Engineer: The target is ADP-ribosylation factor 1 from Pleocyemata: MGAILSSILSLFKGPDPYRIVMVGLDGVGKTTILYSLKLGKVVQTIPTIGFNVETVEYKNISFTVWDLPSQCKMRPLWRHYFPGTTAAIFVVDSTDKERLPESREALQYVLDEPELDNCPLLIMANKQDLPEAVSPSSITEALQLERLKRPWFIQGTSALESTGICEALDWLAKAVTE

The starting minibinder is: MSLPEQVKEIKKDMEEILDDKDDVRMMKHQAVGHRFQGKSKEAFDEFIERSKKAKSFDEQEKVVDEVLEKYFKNQ

A model of the two together, with the target as the first chain:
């Protein structure tokens, strides 16, 4: 994975920075996915009394994971972290069918944000290594992705087995560079 | 919108949703730090160094105010 991942991340060309935000409900595996990109440099979190944000930098690419509570009342505050975003990643726990409607509601905050109107949207259907995982096509339907008017892609992933992440990021690199 | 105006909007929005004043101060600091990172390397580096040394929410807010004044006064 390391050499292949580095090759894919090199597709993010140019001197201009790429800022990619990763959001989703609690427990979907956002931090595990972020750390699977350990080929990048972990950036100093913003020292804040009682709070941290996780960022991995690789060349001109910044992957930022929000360490905020992803609960319903906090989602309206996500917009304050979106300026400068080039692309968004929305992570779903494929085994948690019960929370798919909640994920759809959370996704709407990304879709409603004007700062993100022109951003490609990558959906990571995570935890596909587990037998209870529903298919990416079932998640496409639950999140109503077919109605989106922006570039989007859904990829089944397992952060634990490091599967699907390279394919997902390959799509994302092409979507932000073409 | 100027960066000082963005900071005021961030505070207002967080105050409308968050009940705890210290949660507002904590979350505002993170969001503002992100804005400095996108605007000026010099401002961001100073912000980070001084934020490491802050020992109270009052000191933390002073860092924001003084970095805004020093680097973004003319916005």
């Amino acid at each position: 994975m390391g050499a292949i991942l580095s090759s894919i991340l090199s597709l993010f060309k140019g001197p201009d920075p790429y800022r990619i935000v990763m959001v989703g409900l609690d427990g979907v595996g956002k931090t595990t996915i972020l750390y699977s990109l350990k080929l990048g440099k972990v950036v100093q979190t913003i020292p804040t009394i009682g709070f941290n944000v996780e960022t991995v930098e690789y060349k001109n690419i910044s992957f930022t994971v929000w360490d905020l509570p992803s609960q319903c009342k906090m989602r309206p505050l996500w917009r304050h972290y979106f300026p400068g975003t080039t692309a968004a990643i929305f992570v779903v726990d494929s085994t948690d069918k019960e929370r798919l409607p909640e994920s759809r509601e959370a996704l709407q905050y990304v879709l409603d944000e004007p700062e993100l109107d022109n951003c490609p949207l990558l959906i990571m259907a995570n935890k596909q290594d587990l037998p209870e995982a529903v298919s990416p096509s079932s998640i496409t339907e639950a999140l109503q992705l077919e109605r989106l008017k922006r570039p989007w892609f859904i990829q089944g992933t397992s952060a634990l087995e490091s599967t699907g992440i390279c394919e997902a990021l390959d799509w994302l690199a092409k979507a932000v560079t073409e | 919108m100027s960066l000082p105006e963005q900071v005021k909007e961030i505070k207002k929005d967080m105050e409308e949703i968050l009940d705890d004043k210290d949660d507002v101060r904590m979350m505002k600091h993170q969001a503002v730090g992100h804005r400095f990172q996108g605007k000026s390397k010099e401002a961001f580096d100073e912000f980070i160094e001084r934020s490491k040394k802050a020992k109270s929410f009052d000191e933390q807010e002073k860092v924001v105010d003084e970095v805004l004044e020093k680097y973004f006064k003319n916005q």

Analyst: All structures and binding outcomes here are computed, with no experiment behind them.

Engineer: Up, down, or flat: binding after L18V in the binder?

Analyst: Down, by prediction. Neither leucine nor valine at this loop position yields a reliable pose, so contacts cannot explain why. The starting design remains the current lead.

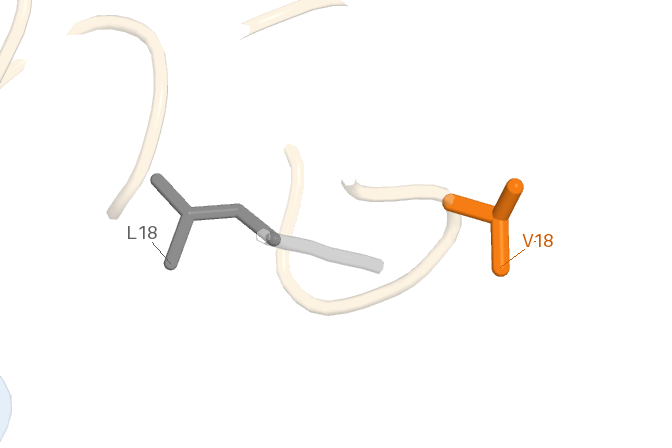
L18V, with the old binder laid onto the new pose and no target residue near enough to draw; close-ups show old side chains gray, new ones orange and target residues blue. Only one of the repeated predictions is pictured each time, with dashes for its possible hydrogen bonds; the text goes by what most predictions agree on, which may be fewer bonds.

Engineer: Does H34A+S51Y make it a weaker binder?

Analyst: No, a stronger one is predicted, and it becomes the current lead. A credible pose emerges, with Ala34 in helix 2 against the target's Trp66 and Tyr81, while Tyr51 in helix 3 makes no lasting contact. Alanine may suit that aromatic surface better than polar histidine, but neither change is isolated.

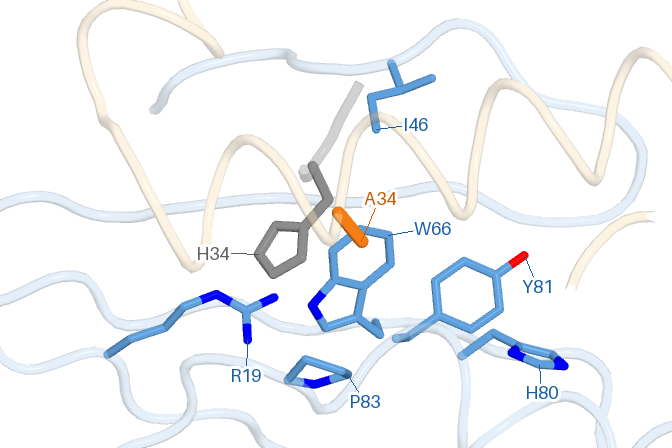
H34A, with target residues including Trp66 and Tyr81.

Engineer: What does H29F+K52R do to target engagement?

Analyst: Weaker engagement is expected, so both changes are dropped. The binder's His29 has no stable contact and its Lys52 only grazes target Gln44, which does little to explain why this candidate has no dependable pose.

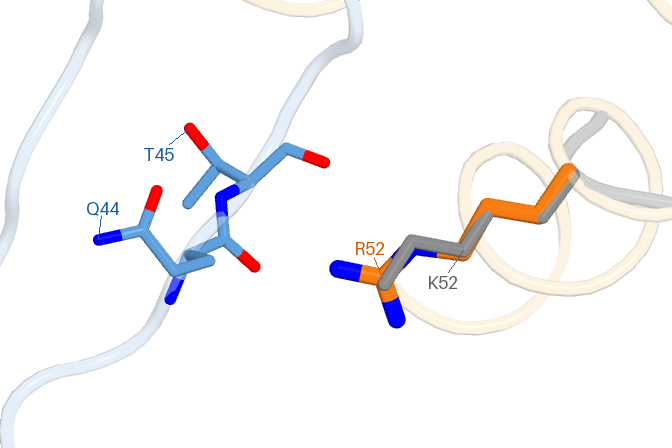
K52R, laid onto the earlier pose, with target Gln44 and Thr45.

Engineer: Assume M14L is introduced. Is binding predicted to drop?

Analyst: Yes, it is. Met14 in helix 1 rests against target Leu77, and with leucine the pose becomes uncertain. Both are hydrophobic, so methionine's reach and flexibility may be what matters.

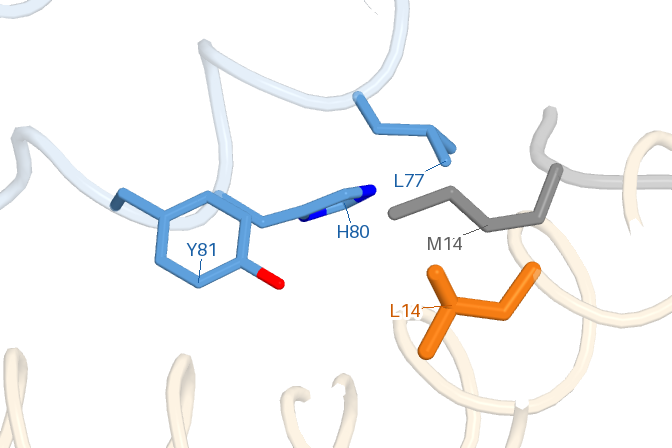
M14L, with target Leu77, His80 and Tyr81.

Engineer: Is binding up, down, or flat after A34F?

Analyst: About flat in the prediction, so Ala34 stays. Alanine touches target Trp66 and Tyr81; phenylalanine keeps Tyr81 and trades Trp66 for Arg19, Val53 and Thr64. There seems to be room for a ring, but no clear benefit.

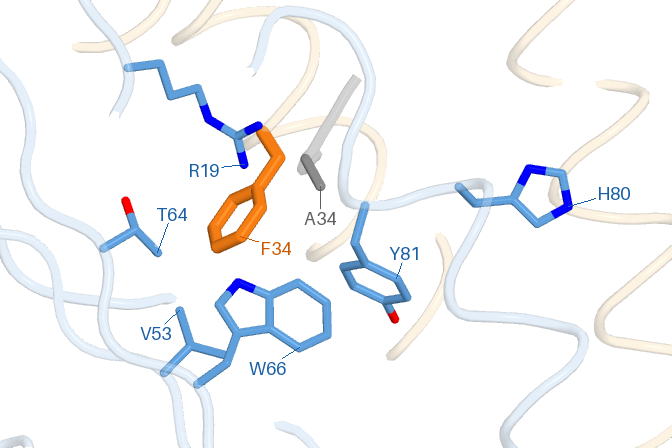
A34F, with target Arg19, Val53, Thr64, Trp66, His80 and Tyr81.

Engineer: Does L18M weaken binding?

Analyst: Yes, it is modelled as weaker. The binder's Leu18 lies against target Met74, while the methionine candidate cannot be placed reliably. Since valine also fares worse, leucine's particular shape may suit this loop.

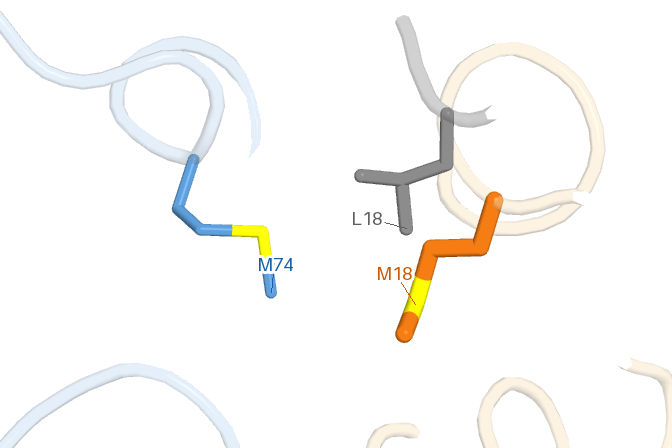
L18M, with target Met74.

Engineer: Predict the consequence of E9P for target engagement.

Analyst: Weaker engagement is expected. Glu9 in helix 1 forms a salt bridge with target Arg79, and proline leaves no convincing pose. It removes the charge and tends to break helices, and either could be responsible.

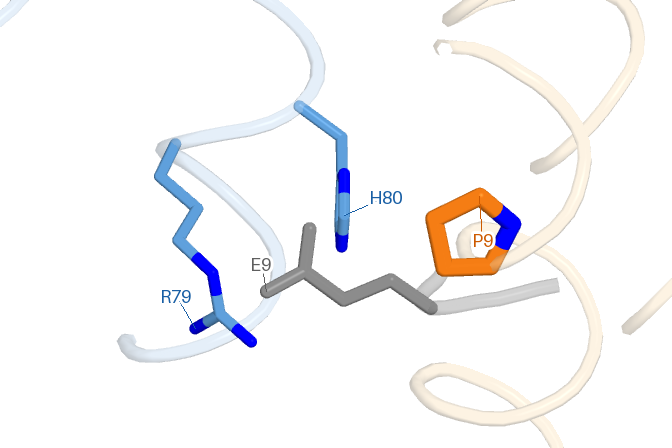
E9P, with target Arg79 and His80.

Engineer: Suppose K28Y+Y51S is introduced. Is binding predicted to drop?

Analyst: No, it's predicted to rise, making this the current lead, with serine restored at 51. Neither position touches the target steadily, before or after. Elsewhere, binder Met27 gains contact with target Leu77, and binder Phe57 and Gln60 with target Ile49. The effect looks indirect and cannot be assigned to either change.

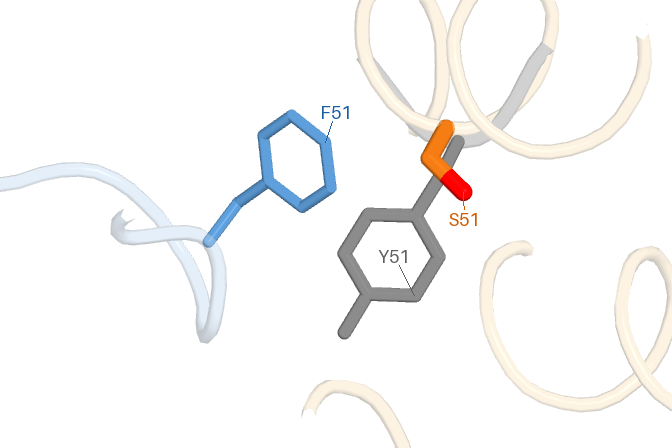
Y51S, with the old binder laid onto the new pose, and target Phe51.

Engineer: Up, down, or flat after I10S+D23L?

Analyst: Predicted binding is far down. In helix 1, Ser10 keeps isoleucine's contact with target His80 and adds a hydrogen bond. In helix 2, Leu23 only brushes target Met74, which aspartate packs against. Binder Gln30 also leaves target Trp66 for Ile46 and Thr48, and binder Ser51 meets target Pro47. Either change could drive this rearrangement.

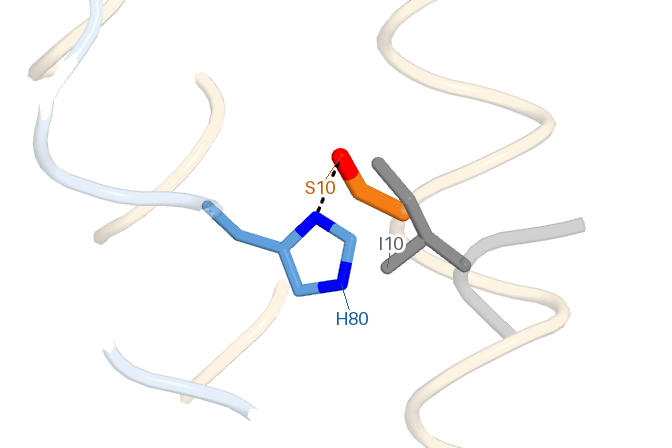
I10S, with target His80.

Engineer: Does I10N alone make a weaker binder?

Analyst: Yes, weaker by prediction. Like serine, asparagine stays against target His80 and hydrogen-bonds to it. That bond may not repay the cost of taking a polar group out of water, so Ile10's hydrophobic contact seems preferable.

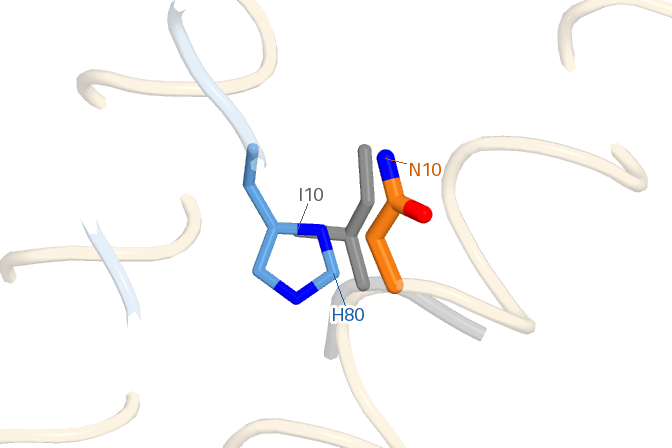
I10N, with target His80.

Engineer: What follows for engagement from K52R on its own?

Analyst: Stronger engagement is expected, and this becomes the current lead. Lys52 in helix 3 has no lasting contact here, whereas arginine lies against target Pro47. Its broad, flat guanidinium group may offer a better packing surface.

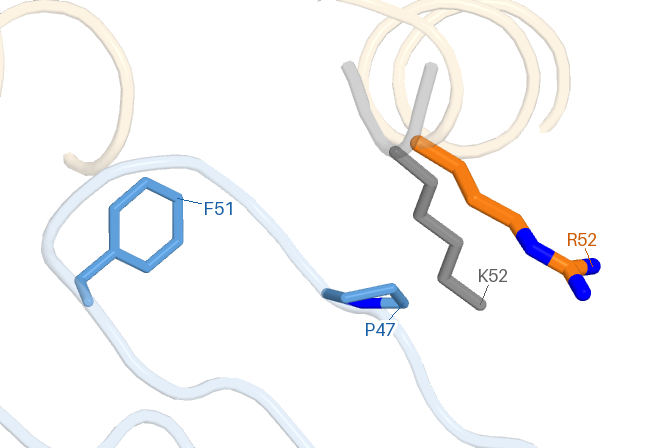
K52R, with target Pro47 and Phe51.

Engineer: Assume H29F is added now. Is binding predicted to drop?

Analyst: Yes, predicted to drop. His29 in helix 2 now sits against target Phe51, which phenylalanine only skims. Binder Met26 also loses target Gly50, and binder Phe57 loses target Ile49. The larger ring may fit poorly, which could also account for the earlier H29F+K52R result.

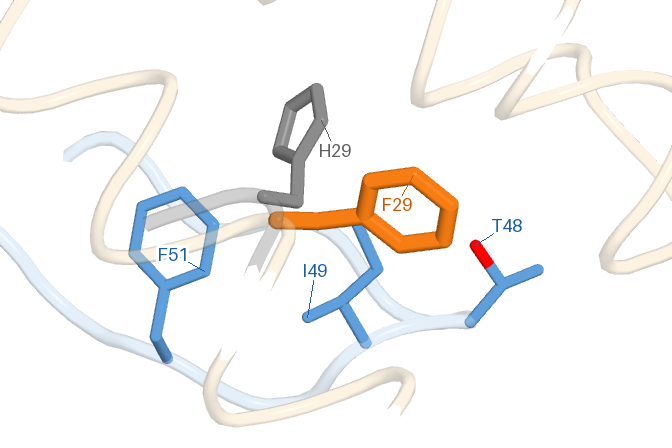
H29F, with target Thr48, Ile49 and Phe51.

Engineer: Up, down, or flat: binding after D13N+G33P?

Analyst: Sharply down, as computed. Binder Asp13 makes a salt bridge to target Arg79 and a hydrogen bond to His80; neutral asparagine keeps only the packing against His80. Binder Gly33 grazes target Trp66, and proline grazes Phe51 too, but may distort helix 2. There, Met26 loses target Gly50 and Pro69, and binder His29 loses target Phe51. Both changes could contribute.

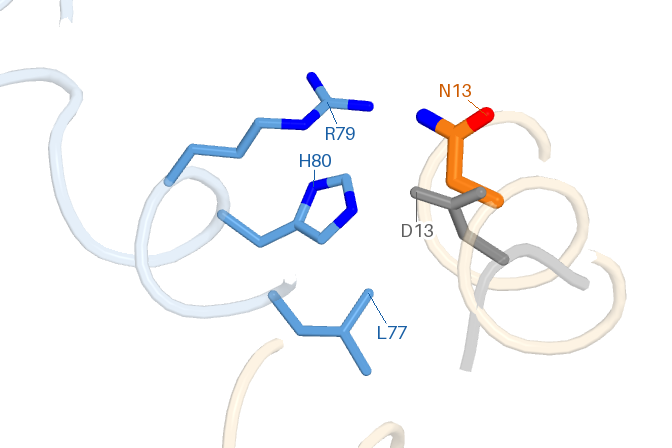
D13N, with target Leu77, Arg79 and His80.

Engineer: Does H29W+A31K make it a weaker binder?

Analyst: Yes, far weaker in the prediction, with no trustworthy pose. In the current lead, His29 meets target Phe51 and Ala31 meets target Tyr81. Tryptophan may crowd the first site, and lysine may force bulk and charge into the second, but their effects cannot be separated.

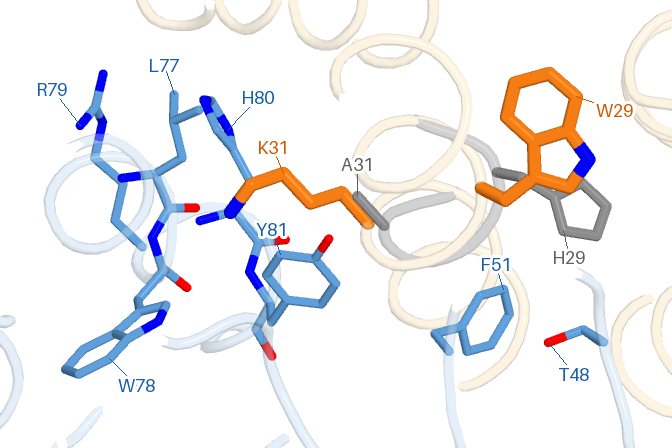
H29W+A31K, laid onto the earlier pose, with target residues including Phe51 and Tyr81.

Engineer: Predict the consequence of A31V+G33M for engagement.

Analyst: Much weaker engagement is expected. Binder Val31 touches target His80 as well as Tyr81, and binder Met33 swaps glycine's faint contact with target Trp66 for Val53. The pose shifts: binder Gln30 gains a hydrogen bond to target Tyr81, and binder Gln37 to target Arg19 and Ser62. Meanwhile binder Met14 loses target His80, and binder Leu18 and Asp23 lose target Lys73. Added bulk at either position may lever the binder out of place.

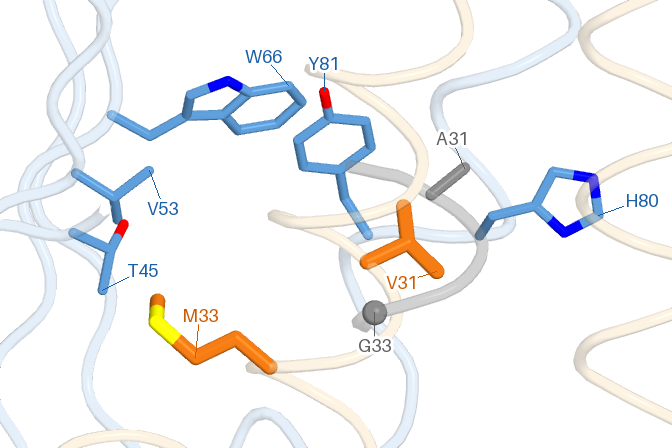
A31V+G33M, with target Thr45, Val53, Trp66, His80 and Tyr81.

Engineer: With Q30F+K41R, is binding predicted to drop?

Analyst: Yes, predicted to drop steeply, leaving no reliable pose. Binder Gln30 nestles among target Phe51, Trp66 and Tyr81 and hydrogen-bonds to the backbone of Asp67, which a phenylalanine side chain cannot do. Binder Lys41 hardly reaches target Asp16, so Q30F is the likelier cause, though it is not isolated.

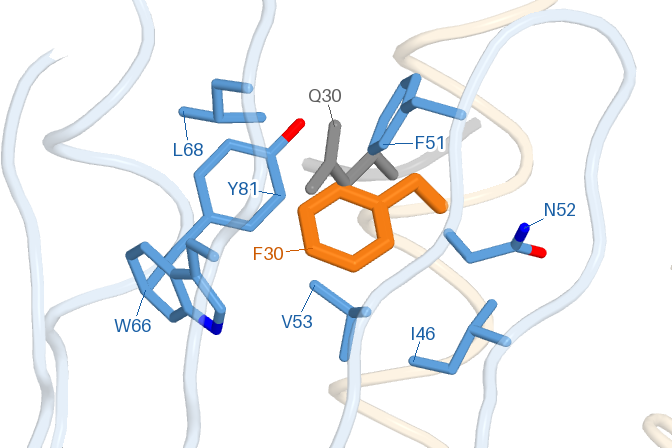
Q30F, with target residues including Phe51, Trp66 and Tyr81.

Engineer: Is binding up, down, or flat after I17T?

Analyst: Up, by prediction, and the change is kept. Thr17 in helix 1 touches target Leu77 as isoleucine does. Farther away, binder Ser51 gains target Phe51, and binder Arg52 gains a salt bridge to target Glu54 and a hydrogen bond to the backbone of Val53. Binder Arg35 loses target Pro83. The smaller side chain may let the binder settle differently, though the local contact does not explain the gain.

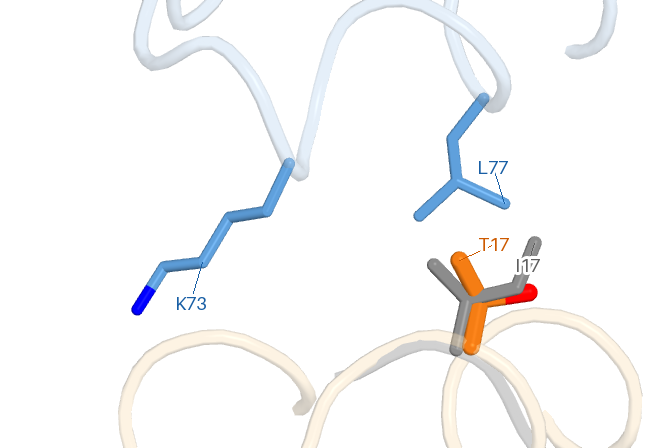
I17T, with target Lys73 and Leu77.

Engineer: Which design comes out best overall?

Analyst: The one carrying I17T+K28Y+H34A+K52R, predicted to bind far better than the start, with a confidently modelled interface: MSLPEQVKEIKKDMEETLDDKDDVRMMYHQAVGARFQGKSKEAFDEFIERSRKAKSFDEQEKVVDEVLEKYFKNQ

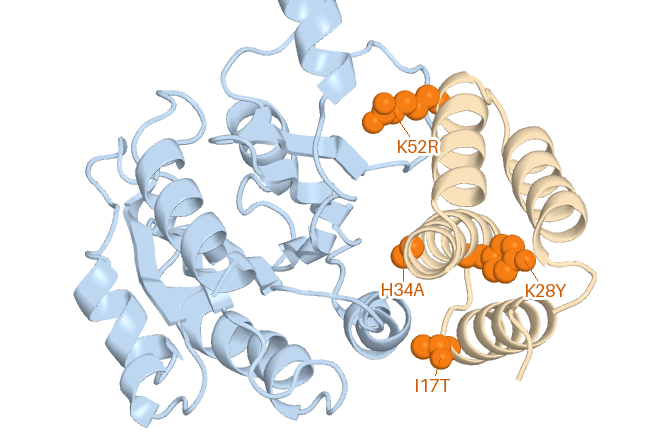
The final complex, with the target pale blue, the binder pale orange and side chains that differ from the start as orange spheres.

Engineer: What does this target want from a binder?

Analyst: The predictions favor helix 2 fitting closely over the target's aromatic Phe51, Trp66 and Tyr81. On the binder, that means histidine at 29, glutamine at 30 to combine packing with a hydrogen bond, and small residues at 31 and 33, although the evidence for 30, 31 and 33 comes from paired changes. Position 34 accepts alanine or phenylalanine.

Along the target's stretch from Lys73 to His80, they favor hydrophobic packing from the binder's Ile10, Met14, Leu18, Met26 and Met27, with threonine over isoleucine at 17. Complementary charges border that packing: binder Asp13 pairs with target Arg79 and binder Asp23 with target Lys73, while elsewhere binder Arg52 pairs with target Glu54. The binder's Phe44, Phe47, Ile48 and Phe57 add hydrophobic cover over target Trp66, Phe51 and Ile49, though no candidate varies them.

The predictions argue against helical prolines, small polar residues at 10, larger rings at 29, and even conservative swaps at 14 and 18. They favor preserving the fit of the whole interface over adding a hydrogen bond at its expense.